Mutating a nanobody against charged multivesicular body protein 1a

The target is charged multivesicular body protein 1a from Plagiorchiida, possibly a single domain of it: MVSVVRKQKYRIQRDINALQLQNKRVTADIKKRAKDGRLDEAKILARELVNSRKAVSRLYAAGAHLDCIISELNYQATTSKLTNSIQSATSVMKSMSALMKVSP

The starting binder is a nanobody (VHH): QVQLVESGGGLVQPGGRLRLSCAASGFTSKIYKMQWYRQSPGTERELVAAIMSFSGFTDYGDSVKGRFTISRDNAKTTVYLEMNSLKPEDTATYYCSAVTEGGRYWGRGTQVTVSS

Predicted starting complex, target first:
Amino acid sequence: MVSVVRKQKYRIQRDINALQLQNKRVTADIKKRAKDGRLDEAKILARELVNSRKAVSRLYAAGAHLDCIISELNYQATTSKLTNSIQSATSVMKSMSALMKVSP
Amino acid sequence: QVQLVESGGGLVQPGGRLRLSCAASGFTSKIYKMQWYRQSPGTERELVAAIMSFSGFTDYGDSVKGRFTISRDNAKTTVYLEMNSLKPEDTATYYCSAVTEGGRYWGRGTQVTVSS
């Protein structure tokens, strides 16, 4: 169970890294188009950059929430020998789904 | 031979629903993000929804939150947009987009018309 949550955190970090690299490229593209007088195109890219930065912030927040889940799972493993592992897995999956907004 | 092919557009009454599909093929680079954009005549193109490839994290434009759902078929490179409670202001051409290490790719678009 903990390994599943850690794998999801790794995937979030990969998404953050990809977005930050893209944001750097988009920033340079905005500057180039603005210098060329293509202000409408620069404006579209600027809005995309704003949305992408918001997504990065939300991904960081999701990662932090997964850290809390990992801490809780480690605490449970330390303090008890659970006989209801299905109930624990369901709780983890519900928390991950709510954080990721993967399905309503 | 990279392609993004949208389908599922059409004419629908207010309050109705549609499901758009975008089939991605021919990509050799990893797709980091799939998105839906829309544009009405005389307006700027706007982001509707996005799904991140590694985590599956989703994001939505403010005007469509709670009404639209983006999803993908993990067995195929197909992305969907479920559109519920459609309004006349949702009338637009809807474009699929894929972001890769090699750049951004666009589909040709599919028309959605919500008419009272």

The site is mostly helical, spanning target residues from Q8 to R25, from I44 to A62, and from L99 into a loop ending at P104. Numbering is sequential along each chain and follows no antibody scheme. All structures and binding effects here are predicted by computation, and none is measured. Each design adds one binder mutation to the running best, initially the starting nanobody, and is compared with it.

1. Problem: Binder G102, in CDR3, only grazes target R25. What does G102R do? Solution: The ranking is essentially unchanged, so the running best stays. The arginine finds no lasting partner, which probably explains its indifference. Elsewhere, binder F57 picks up target L99.

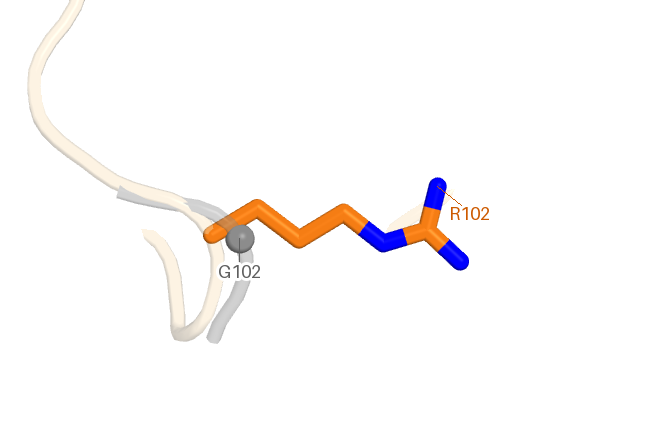
G102R has no target residue near enough to draw; close-ups show the old side chain in gray, the new in orange and target residues in blue. Each close-up shows one of several predicted models, with close polar atoms joined by dashes; the text goes by what most predictions agree on, which may be fewer bonds.

2. Problem: Binder S55, in CDR2, makes backbone hydrogen bonds with target Q8 and D15, bonds again to D15, and rests against R11 and I12. How does S55Q fare? Solution: It is a large predicted loss and is dropped. The binder can no longer be placed reliably. Glutamine can also hydrogen-bond, but probably lacks serine's close fit here.

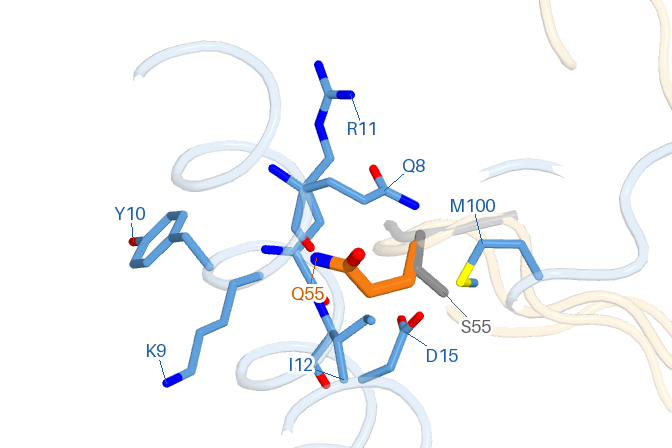
S55Q, with the designs superposed, near target Q8, R11, I12 and D15.

3. Problem: Binder K33, in CDR1, lies against target L19. What follows from K33G? Solution: The calculation strongly disfavors it, and glycine is not kept. No dependable binding arrangement emerges. Lysine's hydrocarbon stem can cover a leucine, and that particular fit may help seat the binder.

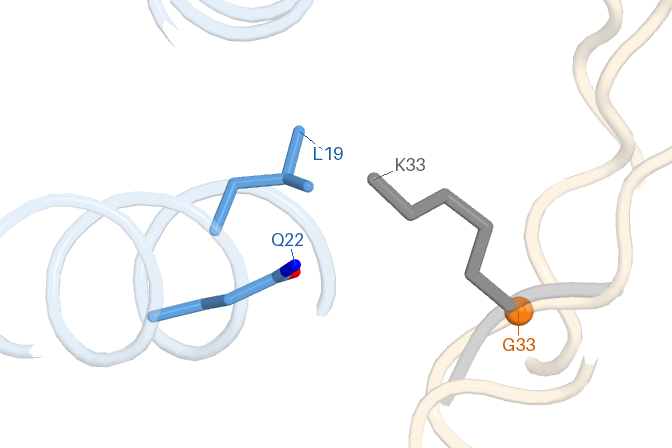
K33G, with the designs superposed, beside target L19 and Q22.

4. Problem: Binder G56, in CDR2, brushes target D15 and M100. Where does G56L rank? Solution: It ranks lower and is set aside. Leucine makes the same faint contacts, so these do not explain the drop. The loop may need glycine's small size or backbone freedom.

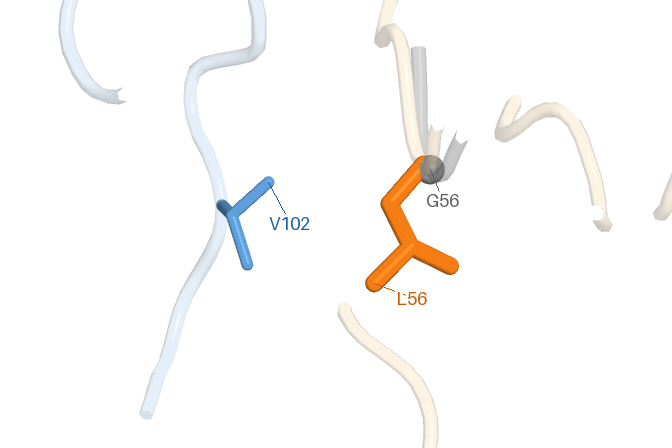
G56L beside target V102.

5. Problem: Binder Q35, in CDR1, has marginal contact with target E48. What is the effect of Q35H? Solution: The design is inferior by the score, and glutamine stays. Histidine does not consistently reach the target, and binder L47 loses contact with target N51. A rigid ring may fit here less well than a flexible amide.

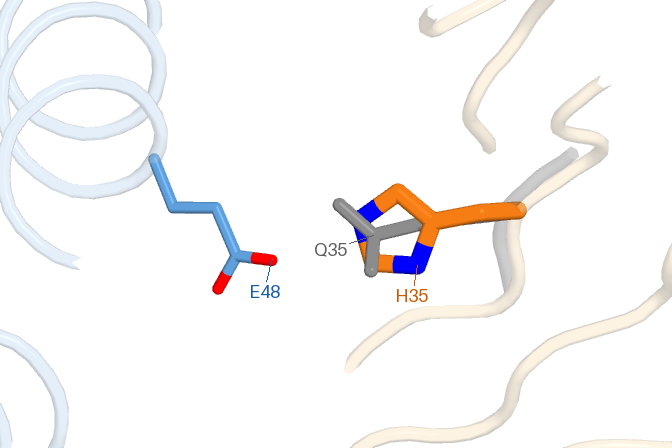
Q35H beside target E48.

6. Problem: Binder F57, in CDR2, sits against target R58, L59 and M100. How does F57M compare? Solution: It is a predicted gain and becomes the running best. Methionine keeps those partners and adds target A55, while binder T58 gains a backbone hydrogen bond with target R58. A flexible hydrophobic chain probably follows this surface better than a flat ring. The gain comes despite binder K33, Y37 and L47 losing their contacts with target L19, E48 and N51, respectively.

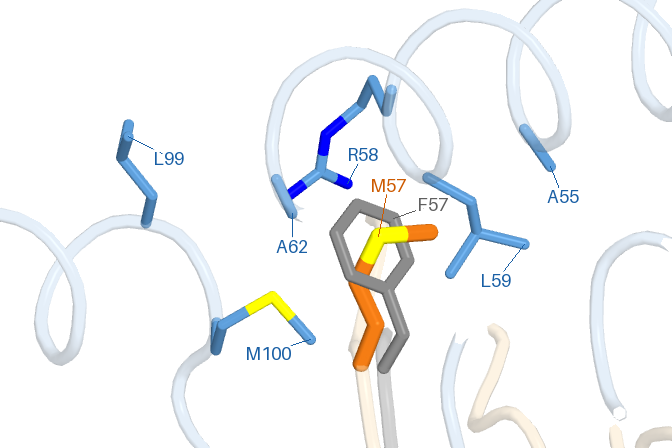
F57M among target A55, R58, L59, A62, L99 and M100.

7. Problem: Binder V99, in CDR3, leans on target Q22. What does V99T change? Solution: The calculation has no real preference, and valine remains. Threonine, similar in shape but more polar, only skims target Q22, suggesting that a snug contact there matters little.

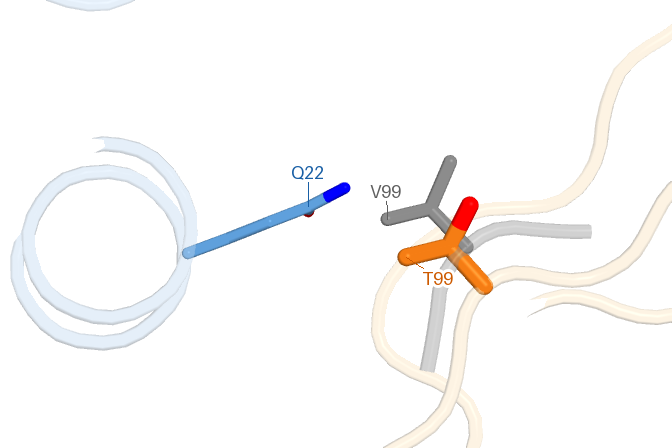
V99T beside target Q22.

8. Problem: Binder D59, in CDR2, forms a salt bridge with target R58. How does D59Q fare? Solution: It is favored by the calculation and joins F57M in the running best. Glutamine gives up the bridge to lie against target N51 and hydrogen-bond to its backbone. Binder K33 and L47 regain target L19 and N51, and binder K30 is no longer near the similarly positive target R14. The longer, neutral amide can donate a hydrogen bond, which may serve better here than a charge pair.

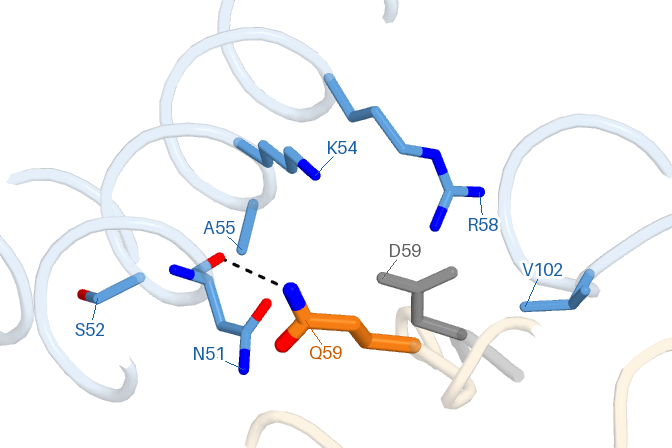
D59Q near target N51, K54, A55 and R58.

9. Problem: Binder S53, in CDR2, is in slight contact with target D15. What comes of S53T? Solution: It ranks about level and is not adopted. Threonine's contact with target D15 is just as slight, so the extra methyl group apparently finds little to do.

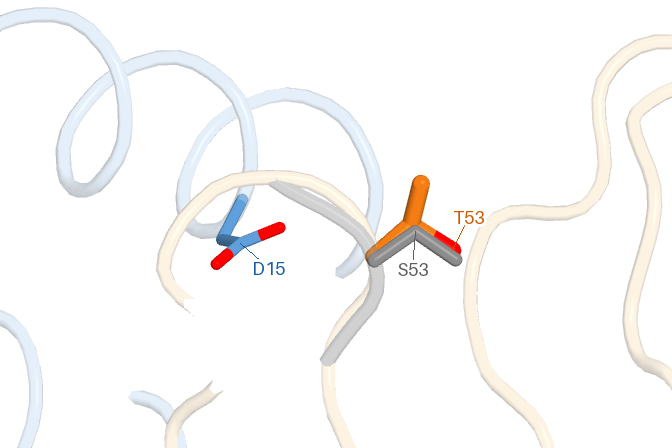
S53T beside target D15.

10. Problem: The same binder S53 sits at the fringe of target D15. What about S53D? Solution: Again there is no clear predicted change, and serine stays. Aspartate hardly meets target D15, perhaps too little for their negative charges to matter. Elsewhere, binder E44 gains a salt bridge with target K43.

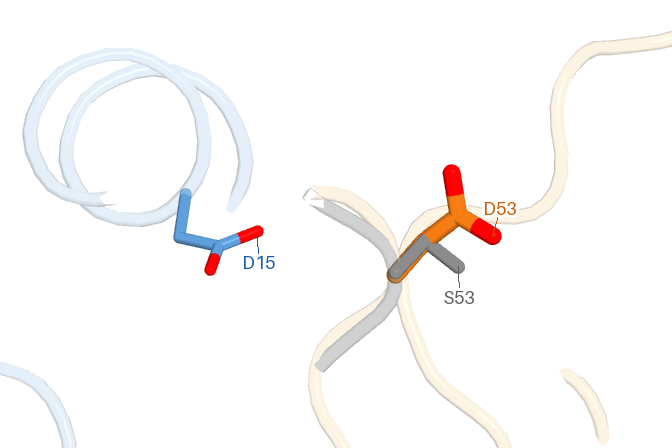
S53D beside target D15.

11. Problem: Binder S55 hydrogen-bonds with target Q8 and D15 and nestles against R11 and I12. How does S55A compare? Solution: It is far inferior by the score and is discarded. The model cannot settle on a placement. Alanine differs only in lacking the hydroxyl, which points to that group's bond with target D15 as important.

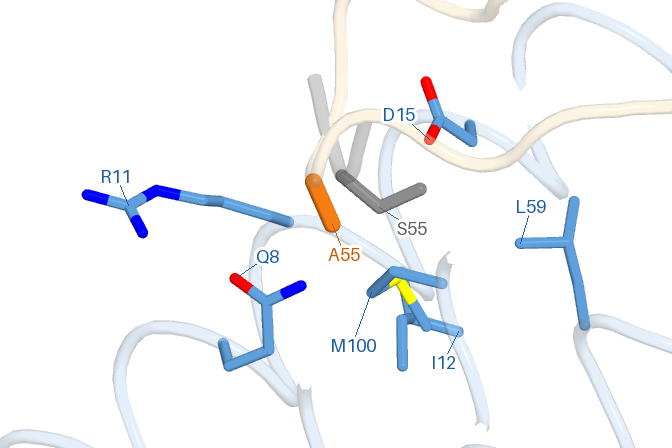
S55A, with the designs superposed, near target Q8, R11, I12 and D15.

12. Problem: Binder S55 meets target Q8, R11, I12 and D15. What happens with S55Y? Solution: This design ranks far lower and is not carried forward. The binder docks differently, with tyrosine against target Q22, V26, E48 and S52 and hydrogen-bonded to N23. A hydroxyl on a bulky ring presumably cannot stand where serine's does.

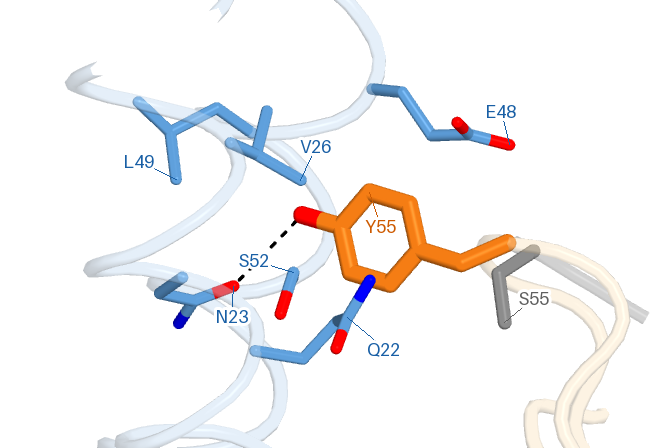
S55Y, with the designs superposed, near target Q22, N23, V26, E48 and S52.

13. Problem: Binder F54, in CDR2, covers target R11, R14 and D15, with a backbone hydrogen bond to D15. What does F54N do? Solution: A large predicted loss rules it out. The binder shifts, asparagine holds no persistent contact, and binder Q59 no longer lies against target N51. The ring probably supplies a broad face for the arginine side chains that a small amide cannot match.

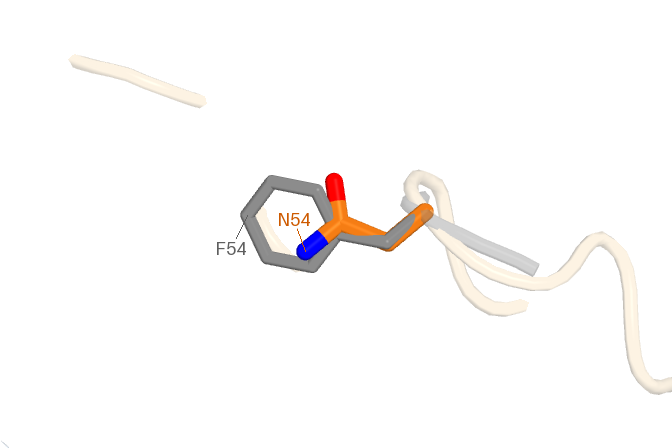
F54N, with the designs superposed and no target residue near enough to draw.

14. Problem: Binder K33 rests on target L19. How does K33R fare? Solution: It is heavily disfavored by the calculation, so lysine stays. As with glycine, the binder's position becomes uncertain. Positive charge alone is evidently insufficient, and lysine's slimmer shape may be what fits.

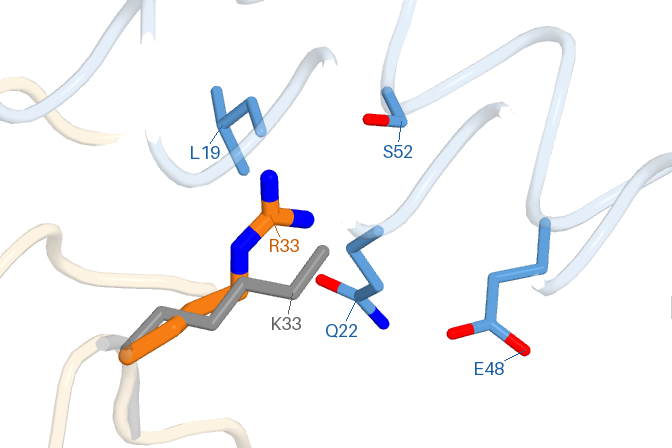
K33R, with the designs superposed, near target L19, Q22, E48 and S52.

15. Problem: Binder S55 bonds to target Q8 and D15, alongside R11 and I12. Where does S55G rank? Solution: It falls far below the running best and is dropped. No trustworthy placement results. With smaller and larger replacements all losing, the position seems to need both serine's compactness and its hydroxyl.

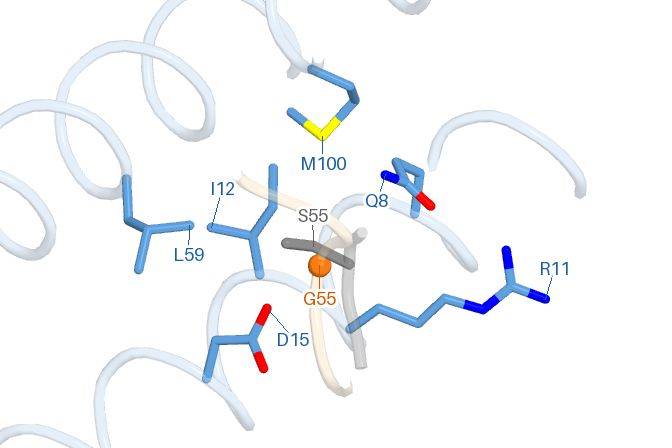
S55G, with the designs superposed, near target Q8, R11, I12 and D15.

16. Problem: Binder F54 lies across target R11, R14 and D15, with a backbone hydrogen bond to D15. What follows from F54G? Solution: It is a predicted loss, milder than with asparagine, and phenylalanine stays. The backbone bond survives but the ring's contacts vanish, and binder K30 approaches the positive target R14. The missing ring probably costs both variants, and glycine may suffer less because it preserves that bond.

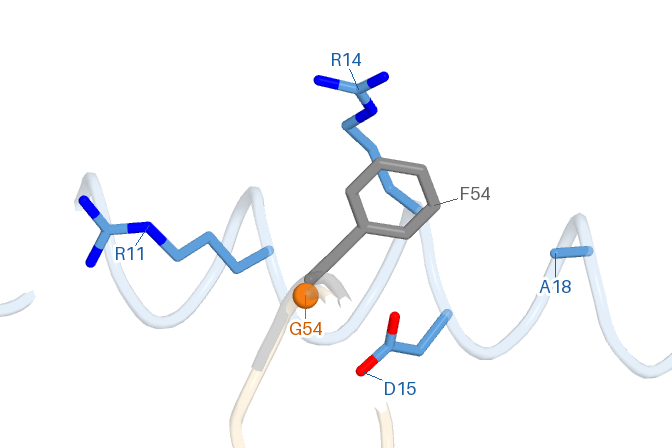
F54G near target R11, R14, D15 and A18.

17. Problem: Binder R104, in CDR3, makes a salt bridge with target E48. What is the effect of R104L? Solution: The design is superior by the score and becomes the running best, retaining F57M/D59Q. Leucine rests against target E48, while binder Q35 gains a hydrogen bond to E48 and binder Y37 one to target N51. The shorter, nonpolar side chain may leave room for these polar partners. In exchange, binder M57 and Q59 lose their packing against target A55 and N51, respectively, and binder K30 nears the positive target R14.

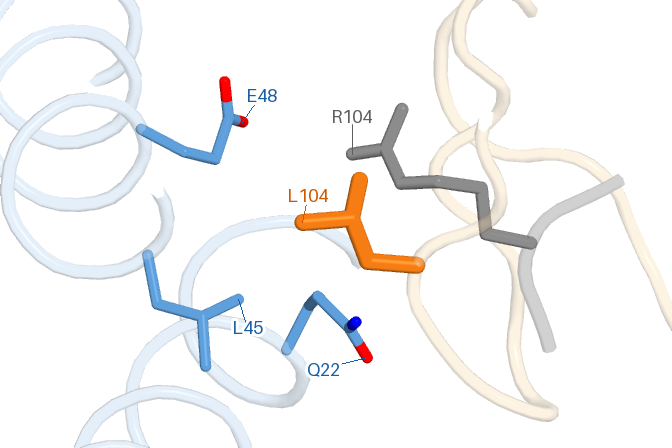
R104L near target Q22, L45 and E48.

18. Problem: Binder G56 lightly contacts target D15 and M100. How does G56I compare? Solution: It ranks much lower and is not kept. Isoleucine just grazes target M100. Binder K65 loses target S103, although binder E44 gains a salt bridge with target K43. As with leucine, added bulk may strain the loop beside binder S55.

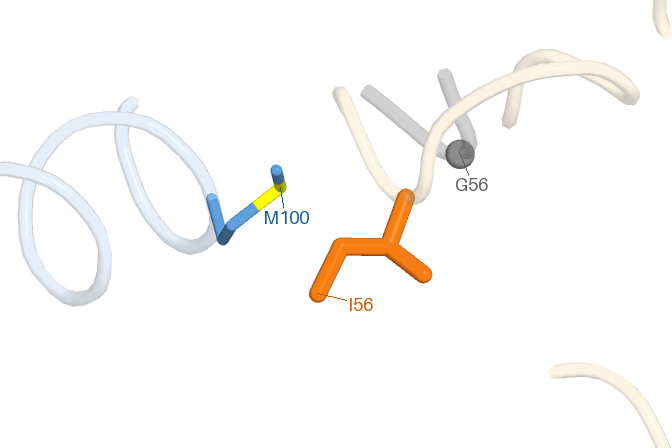
G56I beside target M100.

19. Problem: Binder G56 skims target D15 and M100. What does G56R do? Solution: The predicted loss is large, and glycine stays. Arginine finds no stable partner, and binder Y60 and K65 both lose target S103. Hydrophobic and charged replacements alike do poorly, suggesting a need for glycine's size or flexibility.

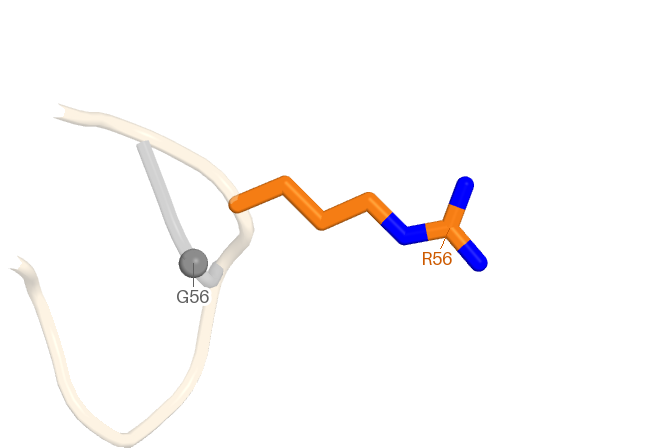
G56R, with the designs superposed and no target residue near enough to draw.

The best design overall, F57M/D59Q/R104L, ranks far higher than the start and has a confidently predicted interface: QVQLVESGGGLVQPGGRLRLSCAASGFTSKIYKMQWYRQSPGTERELVAAIMSFSGMTQYGDSVKGRFTISRDNAKTTVYLEMNSLKPEDTATYYCSAVTEGGLYWGRGTQVTVSS

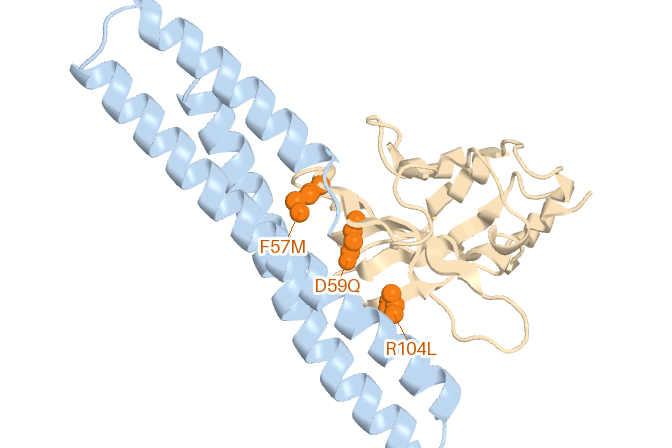
The whole final complex, with the target in pale blue, the binder in pale orange and side chains that differ from the start as orange spheres.

Against this target, the predictions favor a CDR2 loop closely fitted to the helix bearing target R11, I12, R14 and D15. They favor an aromatic ring at binder position 54, serine at 55 to hydrogen-bond with target D15, and glycine at 56. Lysine is preferred at binder position 33, where in the final model it covers target L19 and forms a salt bridge with target E48. Every replacement tried at these four positions is a predicted loss, even the conservative S55A and K33R.

Along the helix from target I44 to A62, the calculation favors flexible, hydrophobic methionine at binder 57 against target R58 and L59, and neutral glutamine at binder 59 bonding to the backbone of target N51. It favors leucine at binder 104 against target E48, which also accepts hydrogen bonds from binder Q35 and Y37. The mutations tried at binder 53, 99 and 102 make little difference. The predictions argue against bulk at binder 55 or 56, removing the ring at 54, and histidine at 35. They also caution against keeping a salt bridge for its own sake, since uncharged side chains rank higher at both binder 59 and 104.